Side-chain replacements in a nanobody modelled against YknY

A valine on a strand of the ABC transporter ATP-binding protein YknY offers a small hydrophobic foothold, with a glutamate two positions away. This site is the target of a 116-residue nanobody, here called the binder. All structures and binding outcomes come from computation rather than laboratory measurement. Residues are numbered sequentially along each chain, not by an antibody scheme.

Target sequence: MNVPYRLPETEPIIEAVGVTRTFGKGSAAVHALRGANLSIAPGRLVALRGRSGSGKTTLLNMLGSLDRPTDGAIYFKGKDITGWSDKQRNELRRTELGLIFQSFALVPYMSAYENVEFGLRIAGIAASKRREYAEQALDFVGLKPRMKHRPFELSGGEQQRVAIARAIAHRPSLLLADEPTAELDSRMGLQVMKVFKDLVQQERMTIILTTHDPAIMEIVDQVYALEDGHIVEQG

Starting binder sequence: QVQLQESGGGLVQPGGSLRLSCAASGDISSIETMGWYRQSPGKQRELVATITSRGRTAHVYSVKGRFTISRENAKNAWYLQMNSLKPEDTGVYYCHAILTSGRRSWGQGTQVTVSS

Modelled complex:
């Protein structure tokens, strides 16, 4: 059997190089990250796992330009974004990133459609395009028939799928999700994970999520384990 | 597995220079990231500098402009060039590899002492 040609190496969509983060000073300082290194190829579903206080959320915040490293560098699509201004960081988050950092976090008096459309406004999508983009995103998560429902009419799993639709409707290249299934039972959590897998497989989205759930580790393409501010395992 | 051996430590006066070397053996092709850490008396081990397999580097603020991490592929060796040394740089310096599997490997350490 002949070995096929090897494909060209894919450039990482996002990298952390020697990233540290220290809060406070002196003996009270908390060293949340102590030299984190990771490199994520495009089109992967990736999990960051670890105990509470391991640095998972801190690392996710660095990758999402929500906080700045104390030391080290972050690269996005090969560009060093570490020293970018607040304006540049806001633009990155607005156009290139989808962020899910609170379970559901839907505006309760807005319908599913209105919640997604609101995200498109913030992303700067032209008003003439917003209905099409919102409906496509809701259709992808299986909620187009329920787009006029408000959050109280939706299950927790449906609410989270609306939140996913809101985060992806502007067509970001990278989705970051902090504990996206933490408040869902196992069945609803698996439904949400299927949406993430479909986004990766069908739309070639790159997704990085944090989780404590061992079942999710079996689903993702790659796992980075964090312990005491270090990445100690990847698989 | 990867085995790491540091060398080049010693006693030096403030303002002096040292070059630390880290020689790797074993499954060297599995090394994704190499780094130097140091442990000062009474403190936890801390990152000093790191270099990835793609050649990207990072140095912590306290050593930036004075220390440079580099590698020599032909010799399977990594270096830490330390210039303008200060007494605060005193400590045990460790070479640290992160493998593509995510496993970590540490060297035994080399002592650096900066004093008049």
């Amino acid at each position: 059997m002949n070995v096929p040609y090897r494909l060209p190496e894919t450039e990482p969509i996002i990298e952390a190089v020697g990233v540290t983060r220290t809060f406070g000073k002196g003996s009270a300082a908390v060293h949340a990250l102590r030299g984190a290194n990771l490199s994520i190829a495009p089109g992967r579903l990736v999990a960051l796992r670890g105990r509470s206080g391991s640095g998972k959320t801190t690392l996710l915040n660095m990758l999402g330009s929500l906080d700045r490293p104390t030391d080290g560098a972050i690269y996005f699509k090969g560009k060093d974004i570490t020293g970018w201004s607040d304006k540049q960081r806001n633009e990155l988050r607005r156009t290139e990133l989808g962020l899910i950092f609170q379970s559901f976090a839907l505006v309760p008096y807005m319908s599913a459609y209105e919640n997604v459309e609101f995200g498109l406004r913030i992303a700067g999508i032209a008003a003439s395009k917003r209905r099409e983009y919102a409906e496509q995103a809701l259709d992808f998560v299986g909620l187009k028939p329920r787009m006029k429902h408000r959050p109280f009419e939706l299950s927790g799993g449906e609410q989270q799928r609306v939140a996913i639709a809101r985060a992806i409707a502007h067509r970001p290249s990278l989705l970051l999700a902090d504990e996206p299934t933490a408040e869902l039972d196992s069945r609803m959590g698996l439904q949400v994970m299927k949406v993430f897998k479909d986004l990766v497989q069908q739309e070639r989205m790159t997704i990085i999520l944090t989780t404590h759930d061992p079942a999710i580790m079996e689903i993702v393409d790659q796992v980075y384990a964090l312990e005491d501010g270090h990445i100690v395992e990847q698989g | 597995q990867v085995q790491l051996q540091e060398s080049g430590g010693g006693l030096v006066q403030p303002g002096g220079s040292l070059r630390l070397s880290c020689a790797a053996s074993g499954d060297i092709s599995s090394i994704e990231t190499m780094g130097w850490y140091r442990q000062s008396p009474g403190k936890q081990r801390e990152l000093v500098a790191t270099i990835t397999s793609r050649g990207r580097t990072a140095h912590v603020y306290s050593v930036k402009g004075r220390f440079t991490i580099s590698r020599e592929n032909a010799k399977n060796a990594w270096y830490l060039q330390m210039n303008s040394l200060k007494p605060e740089d005193t400590g045990v310096y460790y070479c640290h590899a992160i493998l593509t599997s995510g496993r970590r490997s540490w060297g035994q350490g080399t002592q650096v002492t900066v004093s008049s």

Initially, the binder's second complementarity-determining region (CDR2) gathers Thr50, Thr52, Arg56 and Ala58 around target Val17, and Arg56 also forms a salt bridge with target Glu15. In CDR1, Thr33 rests on target Asn37, and in CDR3, Arg104 rests on target Val232. Framework residues reach target Gly18, Arg34, Gly35 and Asp71. Every replacement is made in the binder, and each variant is compared with the working design, the best obtained up to that point.

1. On a first assessment, Ser29Ile with Arg104Asp is predicted to hurt binding. Ser29 in CDR1 has no stable contact, while Arg104 lies against target Val232. The variant adds a hydrophobe at one site and shortens the side chain and reverses its charge at the other. It cannot be placed reliably on the target, and neither replacement can be singled out.

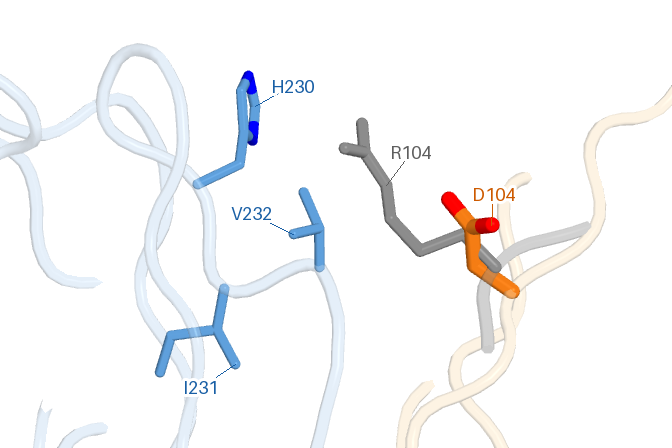
Arg104Asp, superposed on the earlier pose, with the old side chain in gray, the new one in orange and target His230, Ile231 and Val232 in blue. Dashes in these pictures mark polar contacts in a single prediction; the text counts only contacts that most of the models share.

2. Ala58Val with Arg103Lys also appears, in the model, to weaken binding. Ala58 in CDR2 touches target Val17, whereas Arg103 in CDR3 has no persistent partner. Both replacements are chemically modest, yet no dependable pose emerges, and the contacts do not explain why.

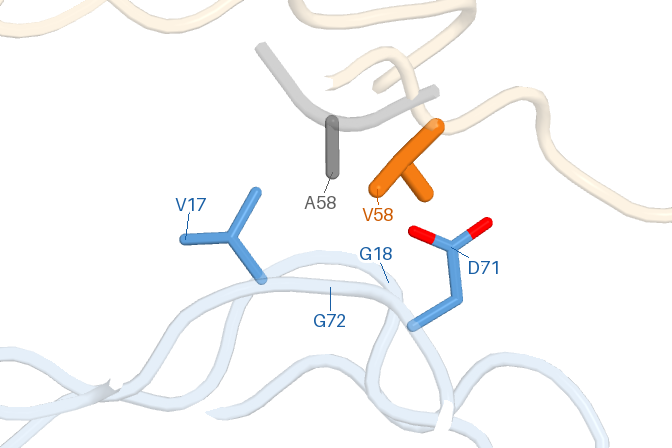
Ala58Val beside target Val17, Gly18, Asp71 and Gly72.

3. Ile98Asn with Arg104Asp, compared with the working design, is predicted to enhance affinity greatly. In CDR3, Ile98 only grazes target Asn37, but the amide of Asn98 hydrogen-bonds to that residue and to the backbone of target Ile231. Asp104 stays against target Val232 and adds a backbone-to-backbone hydrogen bond. The pose shifts, pairing the backbone of binder Gly102 with that of target Gln234, and bringing binder Thr50 onto target Gly18 and binder Arg71 onto target Tyr5. An amide plausibly suits these polar strands better than a hydrocarbon, although its effect is not isolated. Both replacements enter the working design.

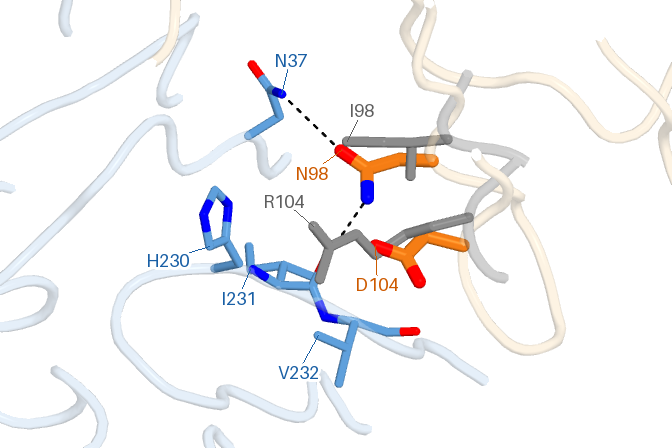
Arg104Asp and Ile98Asn with target Asn37, His230, Ile231 and Val232.

4. By the model's reckoning, the variant carrying Arg103Tyr and Asp104Trp is a much weaker binder. In the shifted pose, Arg103 forms salt bridges with target Glu227 and Glu233, while Asp104 pairs with the backbone of target Val232. The aromatic variant has no trustworthy pose. Lost charge pairing or added bulk beside the strand could be responsible.

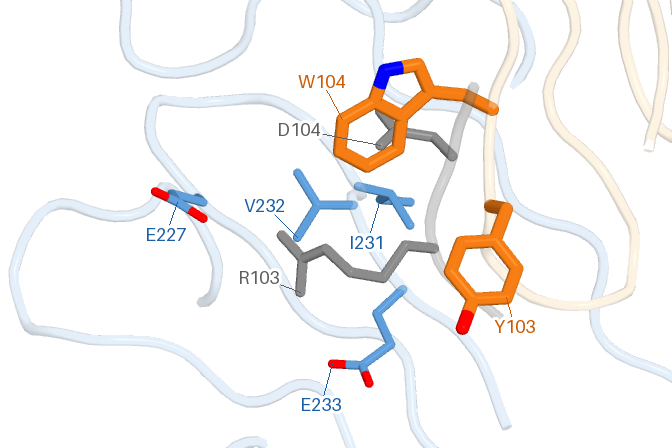
Arg103Tyr and Asp104Trp with target Glu227, Ile231, Val232 and Glu233.

5. Assessed alone, Arg103Lys is predicted to hurt binding severely. Lysine keeps the positive charge but not the salt bridges, and merely brushes target Val232, Glu233 and Gln234. The hydrogen bonds from binder Asn98 to target Ile231 and binder Asp104 to target Val232 also disappear. In this design, arginine's longer reach and broad guanidinium group may help hold CDR3 against the strand.

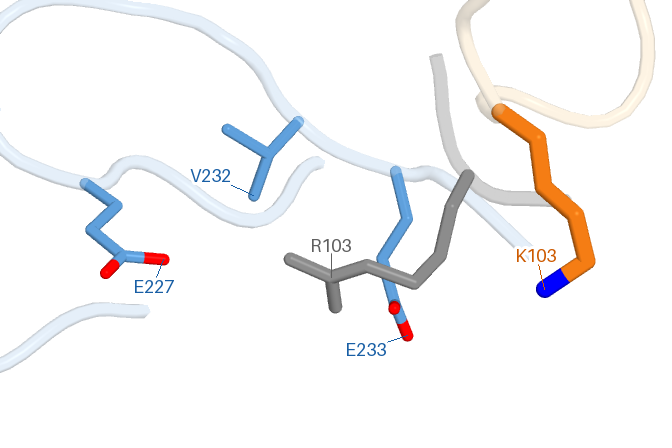
Arg103Lys near target Glu227, Val232 and Glu233.

6. Ile28Leu with Arg56Ile appears highly detrimental to modelled binding. Ile28 in CDR1 leans on target Tyr5, and Arg56 combines its salt bridge to target Glu15 with packing against Val17 and Tyr75. No reliable pose remains. Isoleucine cannot pair with a carboxylate, which offers a likely explanation, though the altered branching at position 28 may contribute.

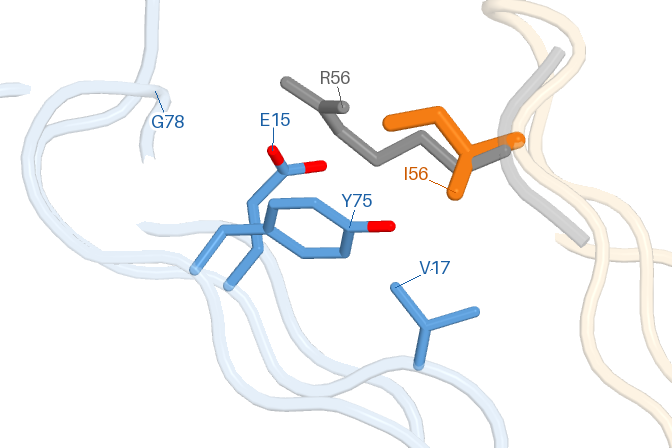
Arg56Ile, superposed on the earlier pose, with target Glu15, Val17, Tyr75 and Gly78.

7. Thr33Lys with Arg56Leu is predicted to reduce affinity sharply relative to the working design. Position 56 again loses the charge that complements target Glu15, and a long cation takes the place of the compact threonine on target Asn37. The binder's placement becomes uncertain, and either replacement could be the cause.

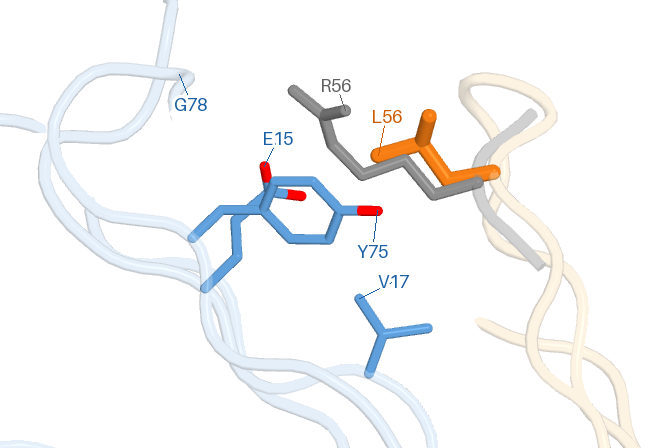
Arg56Leu, superposed on the earlier pose, with target Glu15, Val17, Tyr75 and Gly78.

8. The model rates the variant with Thr33Lys and Asn98Glu a far weaker binder. Both original residues meet target Asn37, and Asn98 also bonds to the backbone of target Ile231. No convincing pose is found. The longer, charged side chains may crowd this spot, and glutamate lacks asparagine's ability to donate a side-chain hydrogen bond.

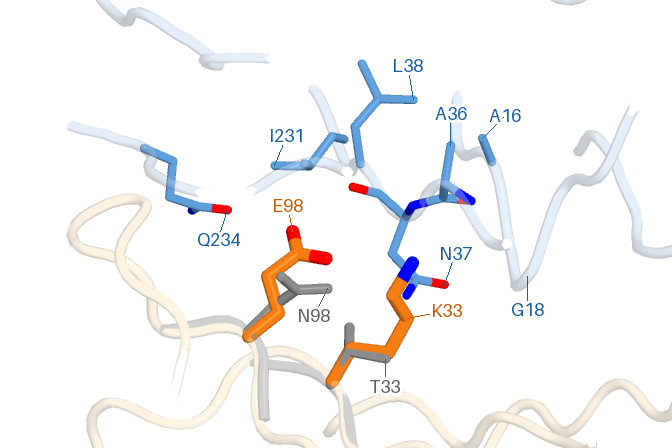
Asn98Glu and Thr33Lys, superposed on the earlier pose, near target Asn37, Leu38, Ile231 and Gln234.

9. Evaluation of Ile28Val with Ala58Gly predicts substantial harm to binding. Each replacement removes a carbon from a packing contact, with target Tyr5 and Val17 respectively, and the variant has no settled pose. Thinner packing is a plausible cause, as is the flexibility glycine brings to CDR2.

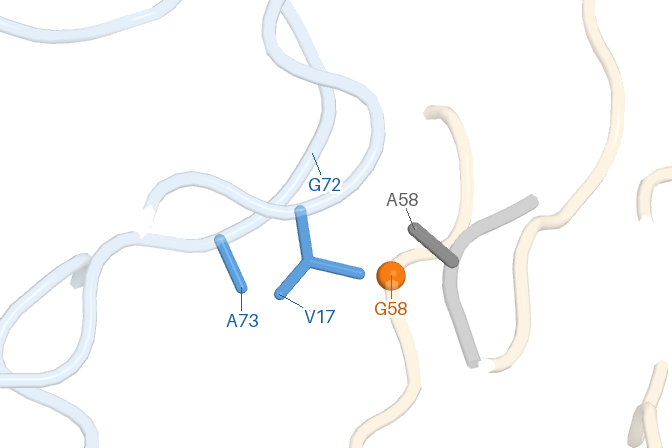
Ala58Gly beside target Val17, Gly72 and Ala73.

10. Glu32Tyr appears to help binding in the model. Glu32 in CDR1 scarcely reaches target Ser39, whereas tyrosine lies against both Leu38 and Ser39. Binder Arg56 also rearranges, leaving target Val17 and gaining a salt bridge to Glu11 and a hydrogen bond to the Gly78 backbone. The ring probably supplies packing surface that the carboxylate could not. Tyr32 joins the working design.

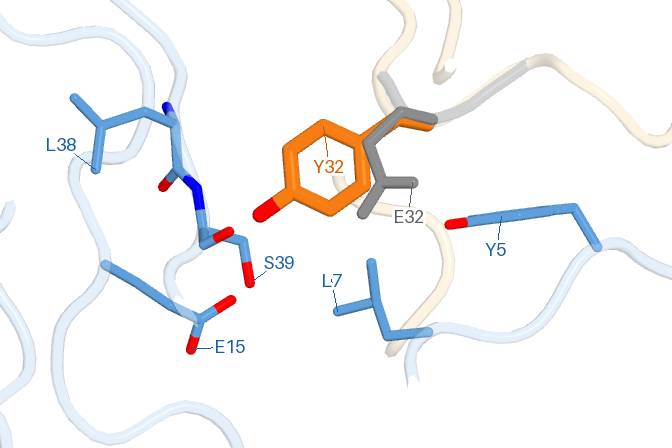
Glu32Tyr with target Tyr5, Leu7, Glu15, Leu38 and Ser39.

11. Arg103Lys, compared with this new working design, is predicted to preserve affinity. Here Arg103 simply rests on target Glu233, and lysine does the same. Binder Tyr32 gains contact with target Gln234, while binder Arg56 loses its bond to target Gly78. The contrast with variant 5 suggests that arginine matters when it is engaged in salt bridges. The working design retains Arg103.

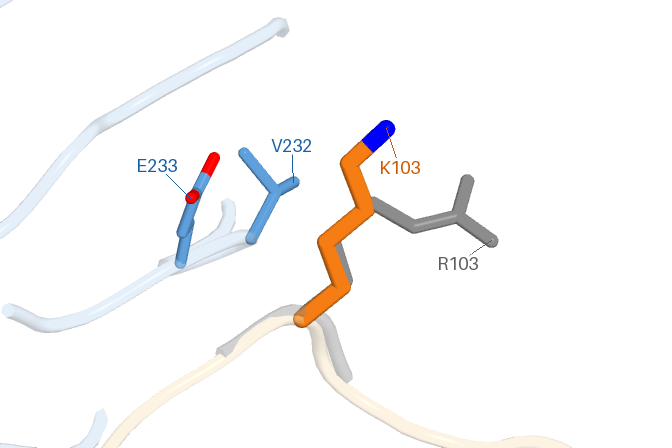
Arg103Lys beside target Val232 and Glu233.

12. By the model's estimate, Thr50Met with Thr52Ala gives a much weaker binder. Both CDR2 threonines lie against target Val17, and Thr50 also covers Gly18. With one lengthened and the other shortened, the binder cannot be positioned with confidence. Compact, branched side chains may fit this surface best, but the two effects cannot be separated.

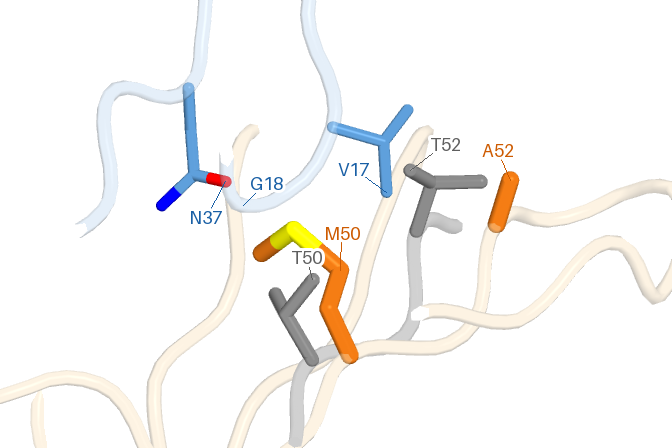
Thr50Met and Thr52Ala with target Val17, Gly18 and Asn37.

13. Assessment of Thr33Ala with Ala58Val predicts improved binding. Ala33 keeps the contact with target Asn37, and Val58 covers target Val17 and Gly72, as alanine did. Binder Arg54 gains a salt bridge to target Glu15. Binder Arg56 settles against target Glu15 and Val17 while releasing Gly78, and binder Thr50 leaves Val17. Valine may fill the hydrophobic patch more fully, but it also features in the unfavorable variant 2, so any benefit probably depends on context. Both replacements are carried forward.

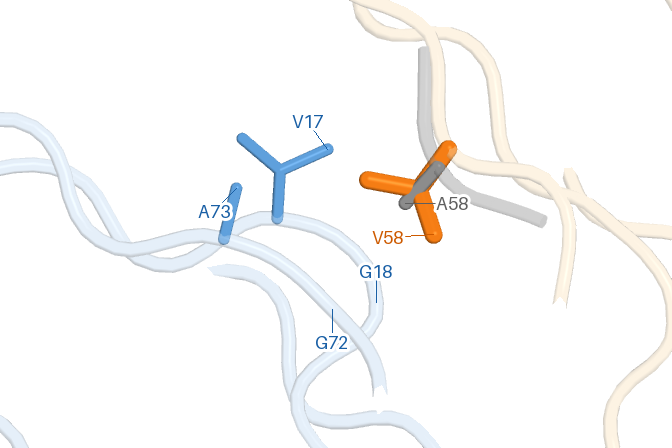
Ala58Val with target Val17, Gly18, Gly72 and Ala73.

14. Arg56Lys with Val58Lys appears to damage modelled binding badly. Arg56 spans target Glu15, Val17 and Tyr75, and Val58 sits on Val17 and Gly72. The variant yields no credible pose. Lysine at 56 retains the charge but loses the flat guanidinium group, while at 58 it may force a charge against a nonpolar surface.

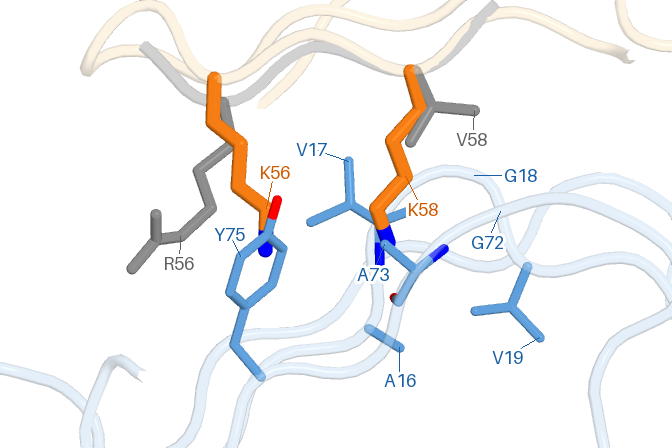
Arg56Lys and Val58Lys, superposed on the earlier pose, near target Val17, Gly18, Gly72, Ala73 and Tyr75.

15. Tyr32Phe with Asp104Gly is predicted to lower affinity greatly against the working design. Tyr32 by now hydrogen-bonds to target Gln234 and the Asn37 backbone. Phenylalanine packs against target Asn37, Leu38, Ser39 and Tyr224 but makes neither bond. Gly104 loses the backbone pairing with target Val232 and hardly meets the strand. Binder Arg54 loses its salt bridge to target Glu15 and binder Tyr61 its bond to target Asp71, despite new contacts from framework Gln44, Leu47 and His96. The missing hydroxyl and a more flexible CDR3 are both plausible causes.

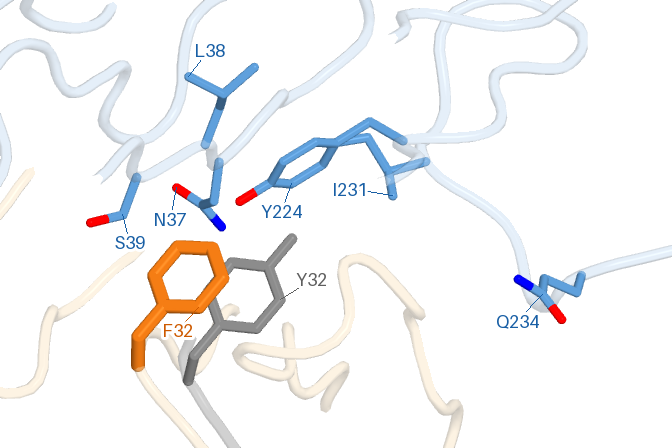
Tyr32Phe with target Asn37, Leu38, Ser39, Tyr224, Ile231 and Gln234.

16. In the model's view, the variant with Arg54Lys and Ser101Lys binds about as well as the working design. Arg54 in CDR2 rests on target Pro12 and pairs with Glu15, whereas lysine only skims the loop from Thr10 to Pro12. Position 101 in CDR3 makes slight contact with target Gln234 either way. Both positions appear peripheral, and neither replacement is kept.

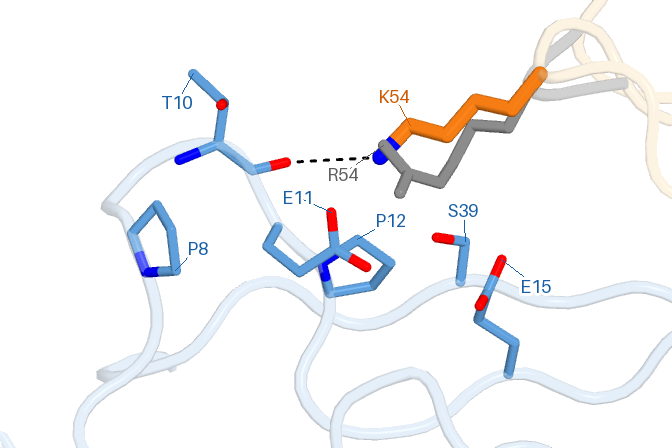
Arg54Lys near target Pro8, Thr10, Glu11, Pro12, Glu15 and Ser39.

17. Evaluation of Arg54Leu with Ser101Arg predicts little change in binding. Leucine keeps the contact with target Pro12 but gives up the salt bridge, and binder Arg56 loses its packing on target Glu15. Arg101, like serine, only glances off target Gln234. The charge at position 54 thus seems dispensable, perhaps because Arg56 still pairs with Glu15. The working design is unchanged.

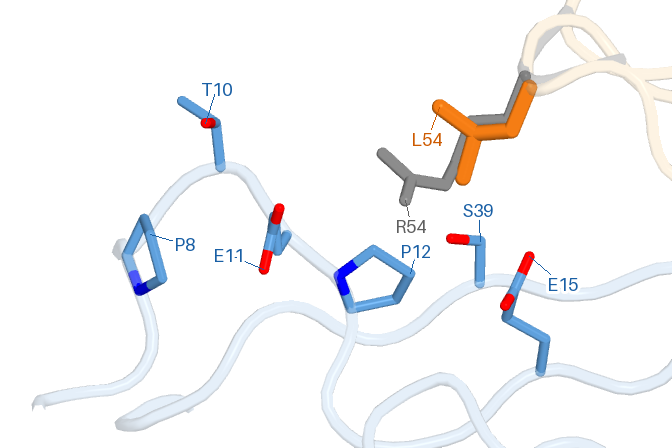
Arg54Leu near target Pro8, Thr10, Glu11, Pro12, Glu15 and Ser39.

The best design overall is variant 13, which carries Glu32Tyr, Thr33Ala, Ala58Val, Ile98Asn and Arg104Asp. Its interface is modelled with confidence, and it is predicted to bind far better than the starting nanobody.

Final binder sequence: QVQLQESGGGLVQPGGSLRLSCAASGDISSIYAMGWYRQSPGKQRELVATITSRGRTVHVYSVKGRFTISRENAKNAWYLQMNSLKPEDTGVYYCHANLTSGRDSWGQGTQVTVSS

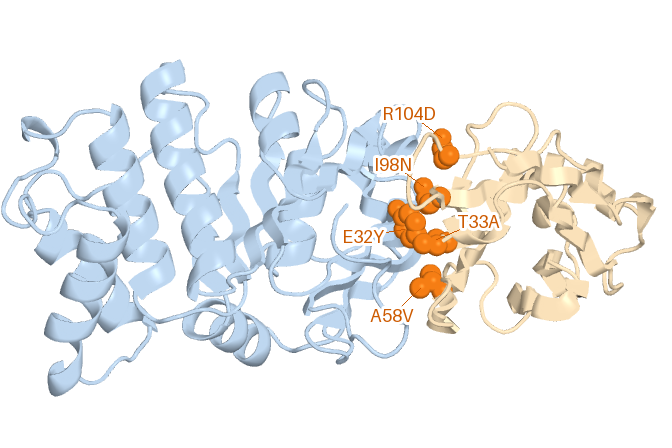
The final complex, with the target in pale blue, the binder in pale orange and side chains that differ from the start as orange spheres.

Against YknY, the predictions favor a binder that covers the patch around target Val17 and hydrogen-bonds along the strand from Ile231 to Gln234. At the patch, they favor compact residues at binder positions 50, 52 and 58, here threonine, threonine and valine, with Arg56 reaching target Glu15 and Tyr75. Around target Asn37, they favor a small residue at binder position 33, an aromatic ring with a hydroxyl at 32, and a short amide at 98 that also reaches the Ile231 backbone. Along the strand, binder Gly102 and Asp104 supply backbone pairing, and arginine is the safer choice at 103, facing target Glu227 and Glu233. Binder positions 54 and 101 tolerate the alternatives tried.

The predictions disfavor long, charged side chains at binder positions 33, 58 and 98, loss of arginine at 56, glycine at 58 or 104, and bulky aromatics at 103 and 104. Most of these preferences rest on paired replacements, so they apply more securely to regions of the interface than to single residues.